User: The target is an ASCH domain-containing protein from Marinifilaceae, possibly just one domain of it.

Its sequence: MVRIHFHESFYQDIRLGKKIQTARIDEPHYPLGEAMADFSDGSTLPIEVTGLSFKTINNMSVNEIRKDGFQSKEELWNALIGFYPHLKEEDPLMLVEFRCILN

The starting minibinder, 74 residues long: MSEFVRRLAEILARYGQEYVELLRAFVETFERSGSGTLNEVLAMFIKFVMRFIESPSVLRDLRALLREIERAMQ

Predicted structure:
Amino acid sequence: MVRIHFHESFYQDIRLGKKIQTARIDEPHYPLGEAMADFSDGSTLPIEVTGLSFKTINNMSVNEIRKDGFQSKEELWNALIGFYPHLKEEDPLMLVEFRCILN
Amino acid sequence: MSEFVRRLAEILARYGQEYVELLRAFVETFERSGSGTLNEVLAMFIKFVMRFIESPSVLRDLRALLREIERAMQ
């Protein structure tokens, strides 16, 4: 089963369906289907990967930014630069769409 | 089915089946809800996976296919 790592601060948003996308630049293995969200505090949530796509930061729509759990392109970019200090605007972002599998 | 998708899958299968499955996921997502063109998706896919592939022969074939796709986009 594929495991996807998240900072613990995203746990509640993912569980509540407010965050249904993550942007990755260095992780090549995301098949569609069942996966496990692993959080930095050791907690987990079952998720389903529902789609994979590519965008640059400038090509992301407002809807795609909101799916990632951010309110603006600037907010998302600042977070990405915090994790990937050498990231450039032309670099492809792999957008991993998912949902929490809780009833 | 795009001839580029078939050729790309053949190259990736020589390296690892997980990359073929990854390609399928991107194509399926594009067919369901994608914007732009399939060739744009394939070009970005090739650029992305080349960062993780260490085989010189697979990389050479990917680079050649990428050039063909980019020419077709013009």
């Amino acid at each position: 089963m594929v495991r996807i790592h998240f900072h613990e601060s995203f746990y509640q948003d993912i569980r509540l369906g407010k965050k249904i996308q993550t942007a990755r630049i260095d992780e090549p293995h995301y098949p569609l289907g069942e996966a496990m969200a692993d959080f930095s505090d050791g907690s987990t949530l079952p998720i389903e990967v529902t789609g994979l796509s590519f965008k640059t930061i400038n090509n992301m729509s407002v809807n795609e930014i909101r799916k990632d759990g951010f309110q603006s392109k600037e907010e998302l970019w600042n977070a990405l630069i915090g994790f990937y200090p050498h990231l450039k605007e032309e670099d492809p972002l792999m957008l991993v769409e998912f949902r929490c599998i809780l009833n | 089915m795009s001839e580029f998708v078939r050729r790309l899958a053949e190259i990736l299968a020589r390296y690892g089946q997980e990359y073929v499955e990854l390609l399928r996921a991107f194509v399926e997502t594009f067919e369901r809800s994608g914007s732009g063109t399939l060739n744009e998706v394939l070009a970005m896919f090739i650029k992305f996976v080349m960062r993780f592939i260490e085989s010189p022969s697979v990389l050479r074939d990917l680079r050649a296919l990428l050039r063909e796709i980019e020419r077709a986009m013009q």

What is the site like?

Advisor: It centers on a target strand running from T50 to K55, whose L52 and F54 offer hydrophobic surface alongside P92 and M94. Beside it lies a more polar target loop, I25 to H29. The binder meets this site with its second and third helices. All structures and outcomes here are computed predictions, not measurements.

User: What does the binder mutation R32D do?

Advisor: It ranks worse, so the start remains the parent, the design on which the next trial builds. R32, in helix 2, hydrogen bonds to the backbone of target T50, whereas the aspartate variant cannot be placed reliably. A short, negative side chain probably cannot replace arginine as a long hydrogen bond donor.

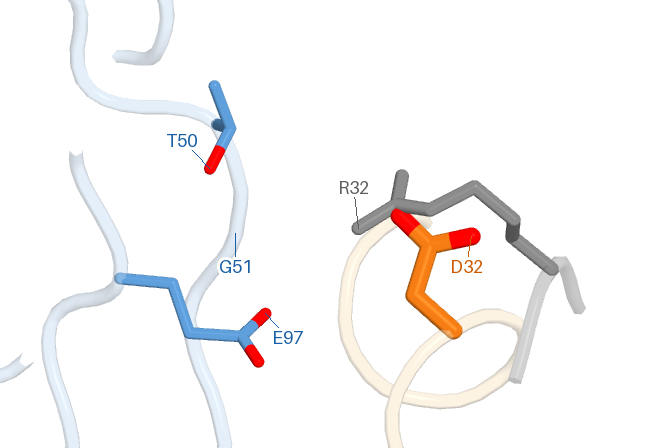
R32D laid onto the parent's pose near target T50, G51 and E97, with the old side chain gray, the new one orange and target residues blue. Each close-up shows one of several predicted models, with close polar atoms joined by dashes; the text goes by what most predictions agree on, which may be fewer bonds.

User: And F45Y, in helix 3?

Advisor: The mutation is predicted to be harmless, with no gain, so F45 stays. Either ring rests against target F54, suggesting that the hydroxyl adds little. A new contact between binder E28 and target L32 brings no evident benefit.

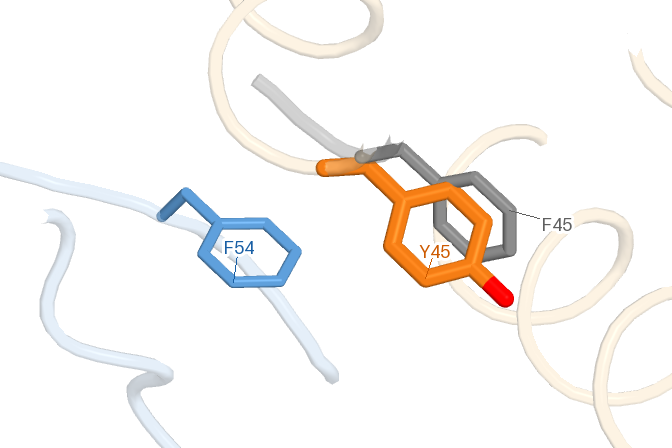
F45Y beside target F54.

User: How does E18H fare?

Advisor: It ranks about level with the parent and is not kept. Glutamate and histidine at this helix 2 position both lie against target H29, so that contact does not seem to need a negative charge.

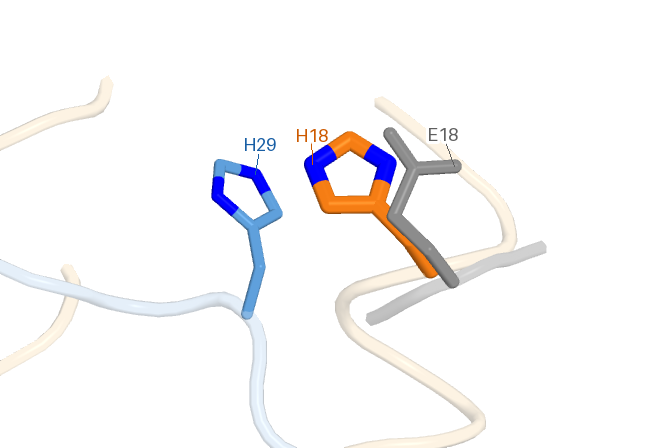
E18H beside target H29.

User: What about L22M+F48Y?

Advisor: The pair is predicted to strengthen binding and becomes the parent. In helix 2, L22 only grazes target P28, Y30 and L52, while M22 settles against P28, H29 and F54. In helix 3, Y48 retains phenylalanine's contacts with target I25, F54 and M94, adds E27, P92 and L93, and hydrogen bonds to the E27 backbone. Meanwhile, binder F26 loses target S53 and M94, and binder M44 loses target K55. Fuller packing and the new bond plausibly outweigh those losses, but neither mutation can be credited alone.

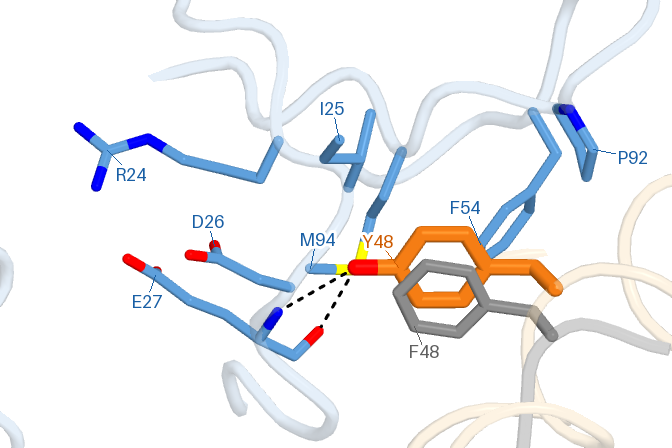
F48Y among target I25, E27, F54, P92 and M94.

User: What happens with Y48D?

Advisor: Predicted affinity is far lower, and Y48 stays. The variant has no dependable placement to inspect. Aspartate presumably gives up the ring's broad packing while bringing a charge to the hydrophobic patch around target F54 and M94.

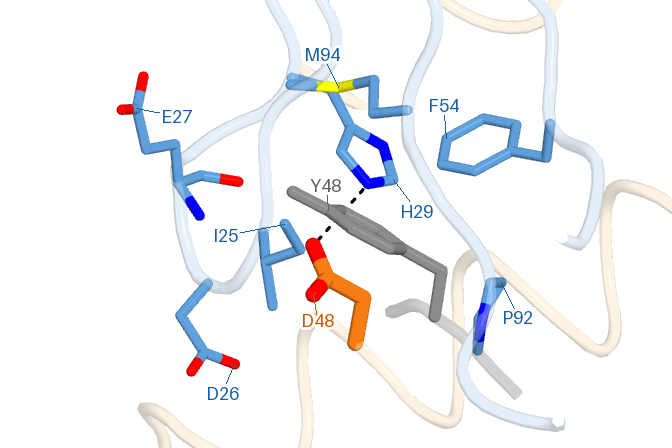
Y48D with target I25, E27, F54 and M94.

User: And E18K?

Advisor: The ranking is essentially unchanged, so the parent keeps E18. Lysine still touches target H29, though the backbone hydrogen bond that E18 makes with it in this parent is absent. Even reversing the charge seems to matter little here.

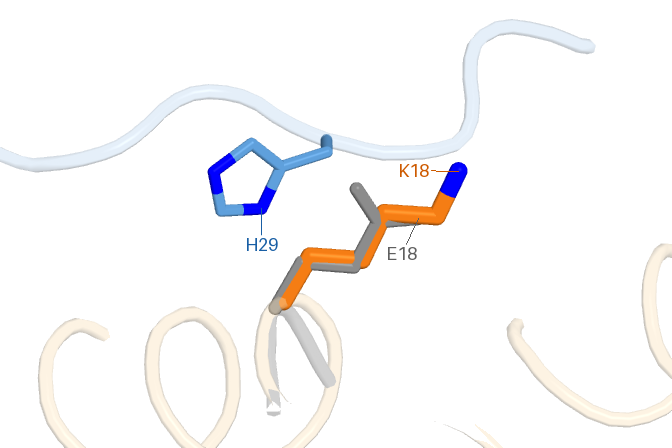
E18K next to target H29.

User: What does M44T do?

Advisor: It is far superior by the score and is carried forward. M44, in helix 3, contacts target F54 and P92. Threonine holds both and adds K55, while binder M22 loses target P28. A compact side chain may let the helix sit more comfortably against the strand, although these modest contact changes do not fully explain so large a gain.

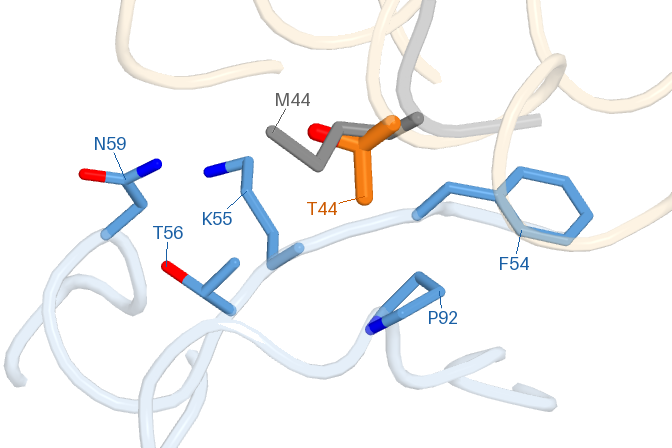
M44T with target F54, K55 and P92.

User: How about F26Y, in helix 2?

Advisor: That ranks far worse and is dropped. Phenylalanine lies against target L52 and F54, but tyrosine retains only F54. The added hydroxyl may crowd the strand or become buried without a hydrogen bond partner.

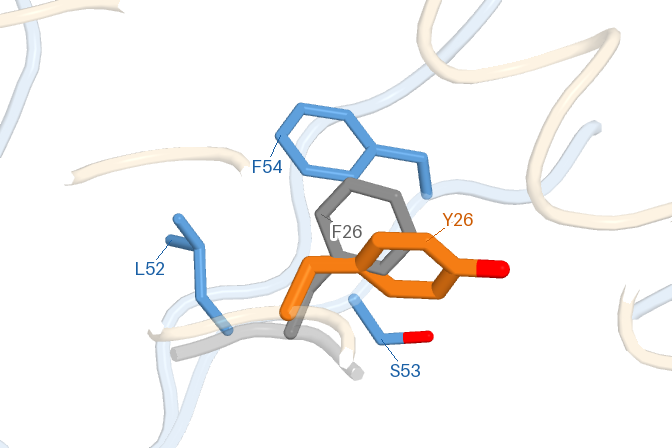
F26Y beside target L52, S53 and F54.

User: And F26A at the same position?

Advisor: Predicted affinity is higher, making this the new parent. Alanine also keeps target F54 and loses L52, so that lost contact cannot by itself explain the tyrosine result. Limited room would fit all three residues: alanine sits easily, phenylalanine is tight and tyrosine is too large.

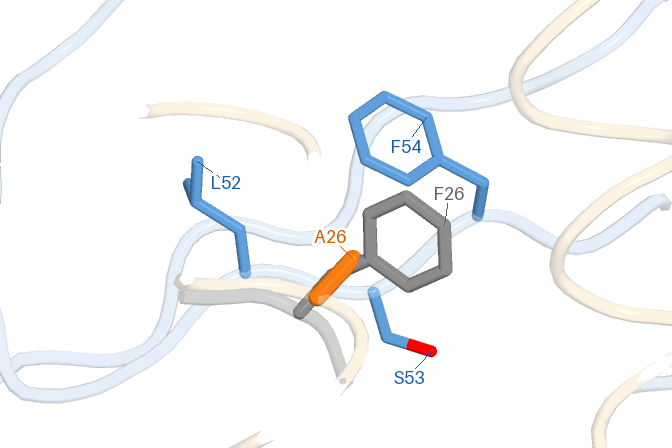
F26A beside target L52, S53 and F54.

User: What comes of T44R?

Advisor: It is predicted to be very harmful, so T44 remains. Threonine nestles against target F54, K55 and P92, whereas no trustworthy arrangement emerges with arginine. Its length may be hard to accommodate, and its positive charge may be unwelcome near target K55.

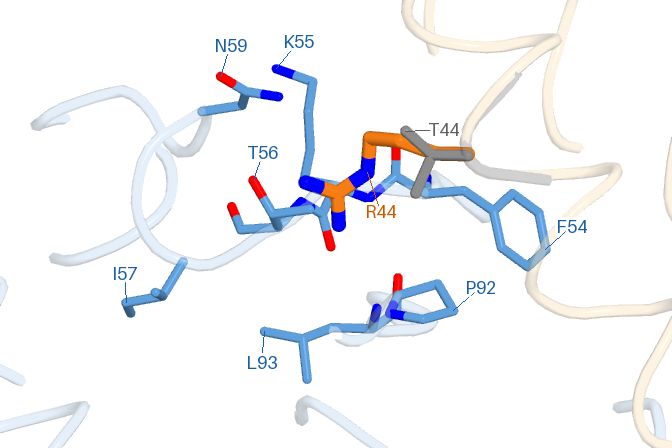
T44R laid onto the parent's pose near target F54, K55, T56 and P92.

User: What about Y48E?

Advisor: This variant is far inferior by the score and is set aside. Its position on the target is uncertain, leaving no contacts to compare with tyrosine's packing and bond to target E27. Glutamate reaches farther than aspartate, yet a carboxylate seems just as poorly suited to this largely nonpolar patch.

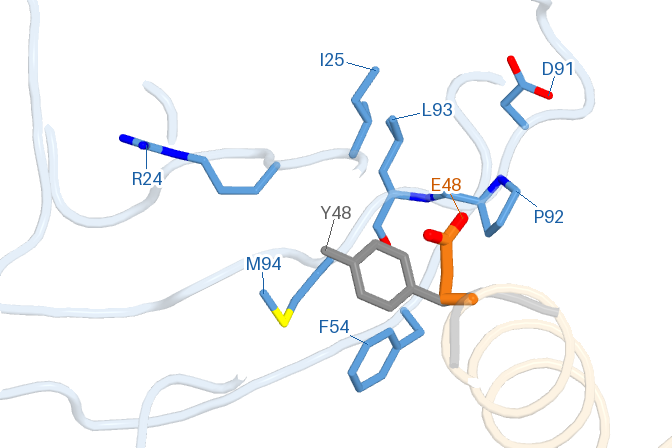
Y48E laid onto the parent's pose among target I25, F54, P92, L93 and M94.

User: And Y48I?

Advisor: Isoleucine is predicted to weaken binding, so tyrosine stays. It preserves contacts with target F54, P92, L93 and M94 but loses I25 and the hydrogen bond to the E27 backbone. Binder V41 gains target F54, and binder R51 forms a salt bridge with target D26, without making up the difference. Hydrophobic character apparently does only part of the job, since tyrosine also reaches across to the loop.

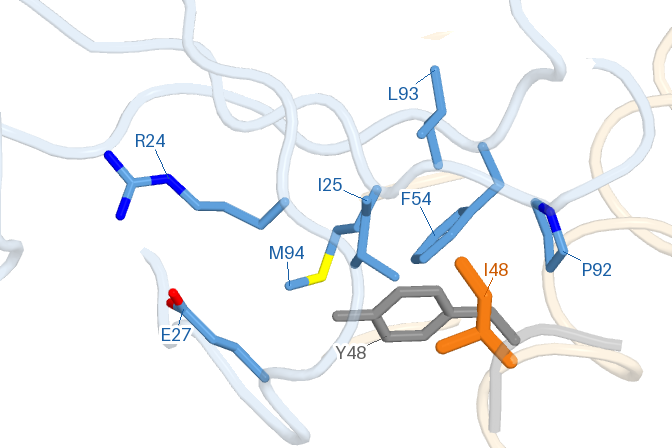
Y48I among target I25, E27, F54, P92, L93 and M94.

User: How does T44K+K47R do?

Advisor: It ranks far below the parent, and neither mutation is kept. The binder shifts on the target. K44 only brushes target D91 and P92, replacing threonine's packing against F54, K55 and P92. Along the same helix, K47 rests on target P92, but R47 finds no lasting partner. Binder S35, in a loop, also loses its hydrogen bonds to target K55 and E64. A long cation at 44 is a plausible cause, given T44R, but this trial does not separate the two mutations.

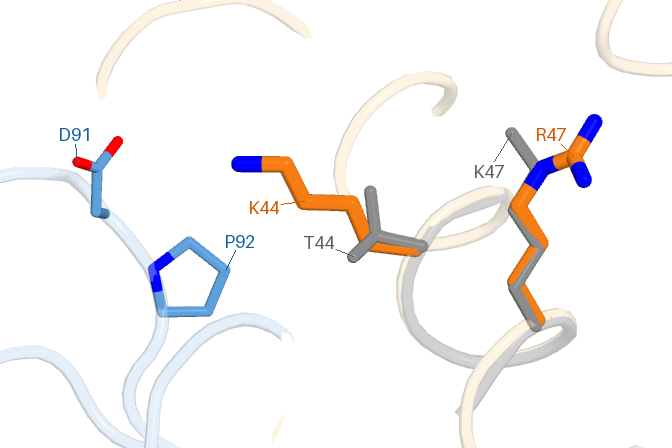
T44K+K47R near target D91 and P92, with the parent laid onto the new pose.

User: What is the result for T44W+F52Y?

Advisor: Predicted affinity is much lower, so the parent stands. In the parent, T44 sits by target F54, K55 and P92, and F52, also in helix 3, meets target D26 and E27. The variant cannot be positioned with confidence. Tryptophan may be too bulky at 44, though a cost from F52Y cannot be excluded.

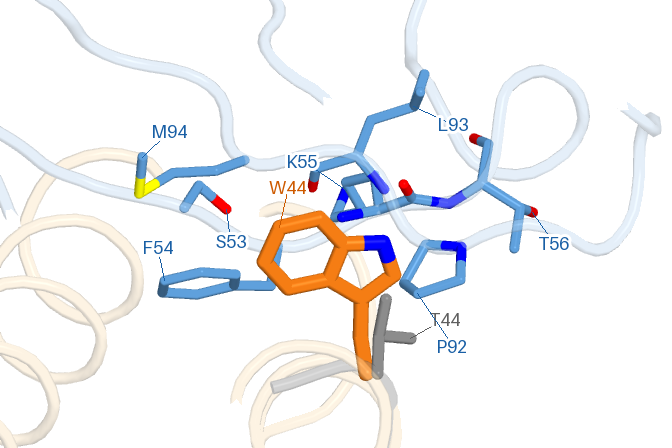
T44W laid onto the parent's pose near target F54, K55, T56 and P92.

User: And T44K+R51K?

Advisor: The pair is inferior by the score and is not adopted. K44 keeps target F54 and K55 but trades P92 for T56. In helix 3, K51 preserves arginine's hydrogen bond to the target I25 backbone while losing contact with D26. The bond from binder S35 to target E64 also disappears. This again fits a preference for a compact residue at 44, although either mutation could contribute.

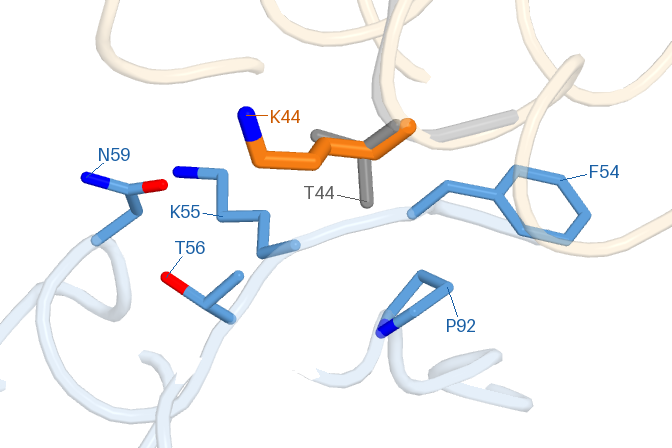
T44K with target F54, K55, T56 and P92.

User: What does G16S change?

Advisor: It is neutral by the score, and G16 stays. Neither glycine nor serine at this binder loop position makes sustained contact with the target, which probably explains the indifference.

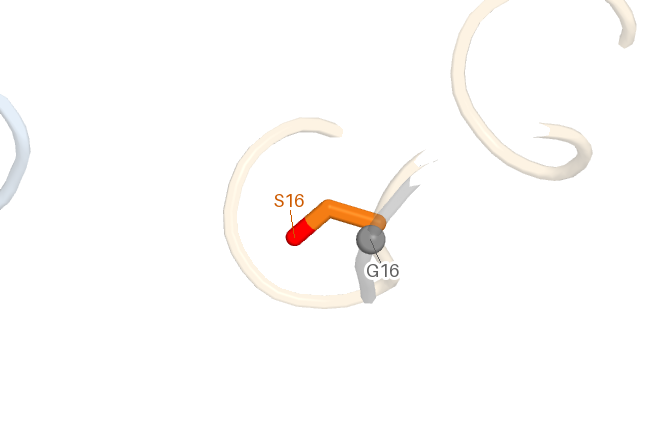
G16S, with no target residue close enough to draw.

User: How about R51P+F52M?

Advisor: The variant ranks about the same and is not carried forward. Proline gives up arginine's bond to target I25 and its contact with D26. M52 keeps target D26 but loses E27, and binder E18 separates from target H29. Proline also tends to disrupt helices, so the lack of a penalty is not explained by these contacts. This part of helix 3 may contribute little, or the mutations may offset each other.

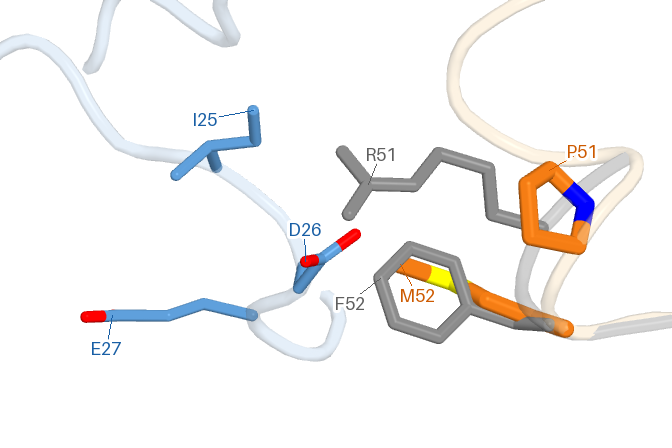
R51P+F52M beside target I25, D26 and E27.

User: And M22Q?

Advisor: Predicted affinity holds about steady, so M22 remains. Methionine touches target H29, L52 and F54. Glutamine keeps H29 and L52, loses F54 and hydrogen bonds to the target Y30 backbone, while binder Y19 gains contact with H29. The polar bond may compensate for the lost hydrophobic packing.

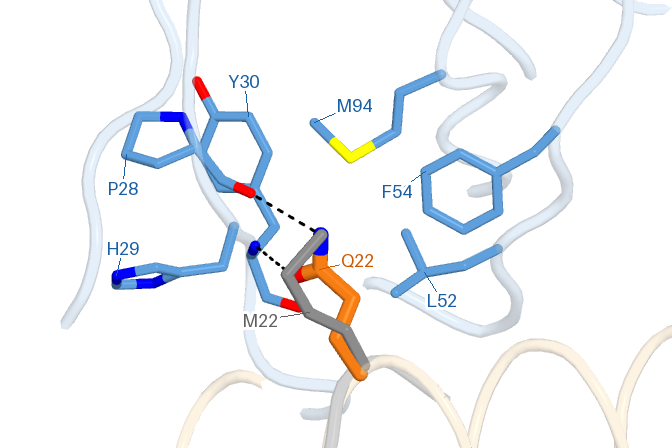
M22Q among target H29, Y30, L52 and F54.

User: Which design is best overall?

Advisor: The design carried through is L22M+F26A+M44T+F48Y, which ranks far better than the start and has a confidently predicted interface.

Its sequence: MSEFVRRLAEILARYGQEYVEMLRAAVETFERSGSGTLNEVLATFIKYVMRFIESPSVLRDLRALLREIERAMQ

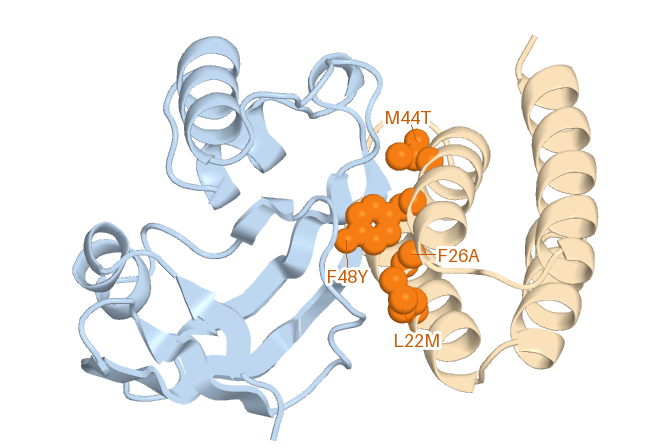
The whole final complex, with the target pale blue, the binder pale orange and side chains that differ from the start as orange spheres.

User: What does this target want from a binder?

Advisor: The predictions favor close, uncrowded packing around target F54. At binder position 48 they favor tyrosine, which spans the hydrophobic patch and bonds to the target E27 backbone. Compact residues do best at two other binder positions: threonine at 44, against target F54, K55 and P92, and alanine at 26, facing the strand.

Around that center, the modeled binder uses A25 and T29 against target L52, S35 for hydrogen bonds to target K55 and E64, and R32 for what is now a salt bridge with target E97. Binder position 45 accepts phenylalanine or tyrosine, 22 accepts methionine or glutamine, and 18 tolerates either charge.

The predictions argue against aspartate at binder position 32, acidic residues or isoleucine at 48, aromatic bulk at 26, especially tyrosine, and arginine at 44. Lysine and tryptophan at 44 also look unfavorable, though they appear only in paired mutations.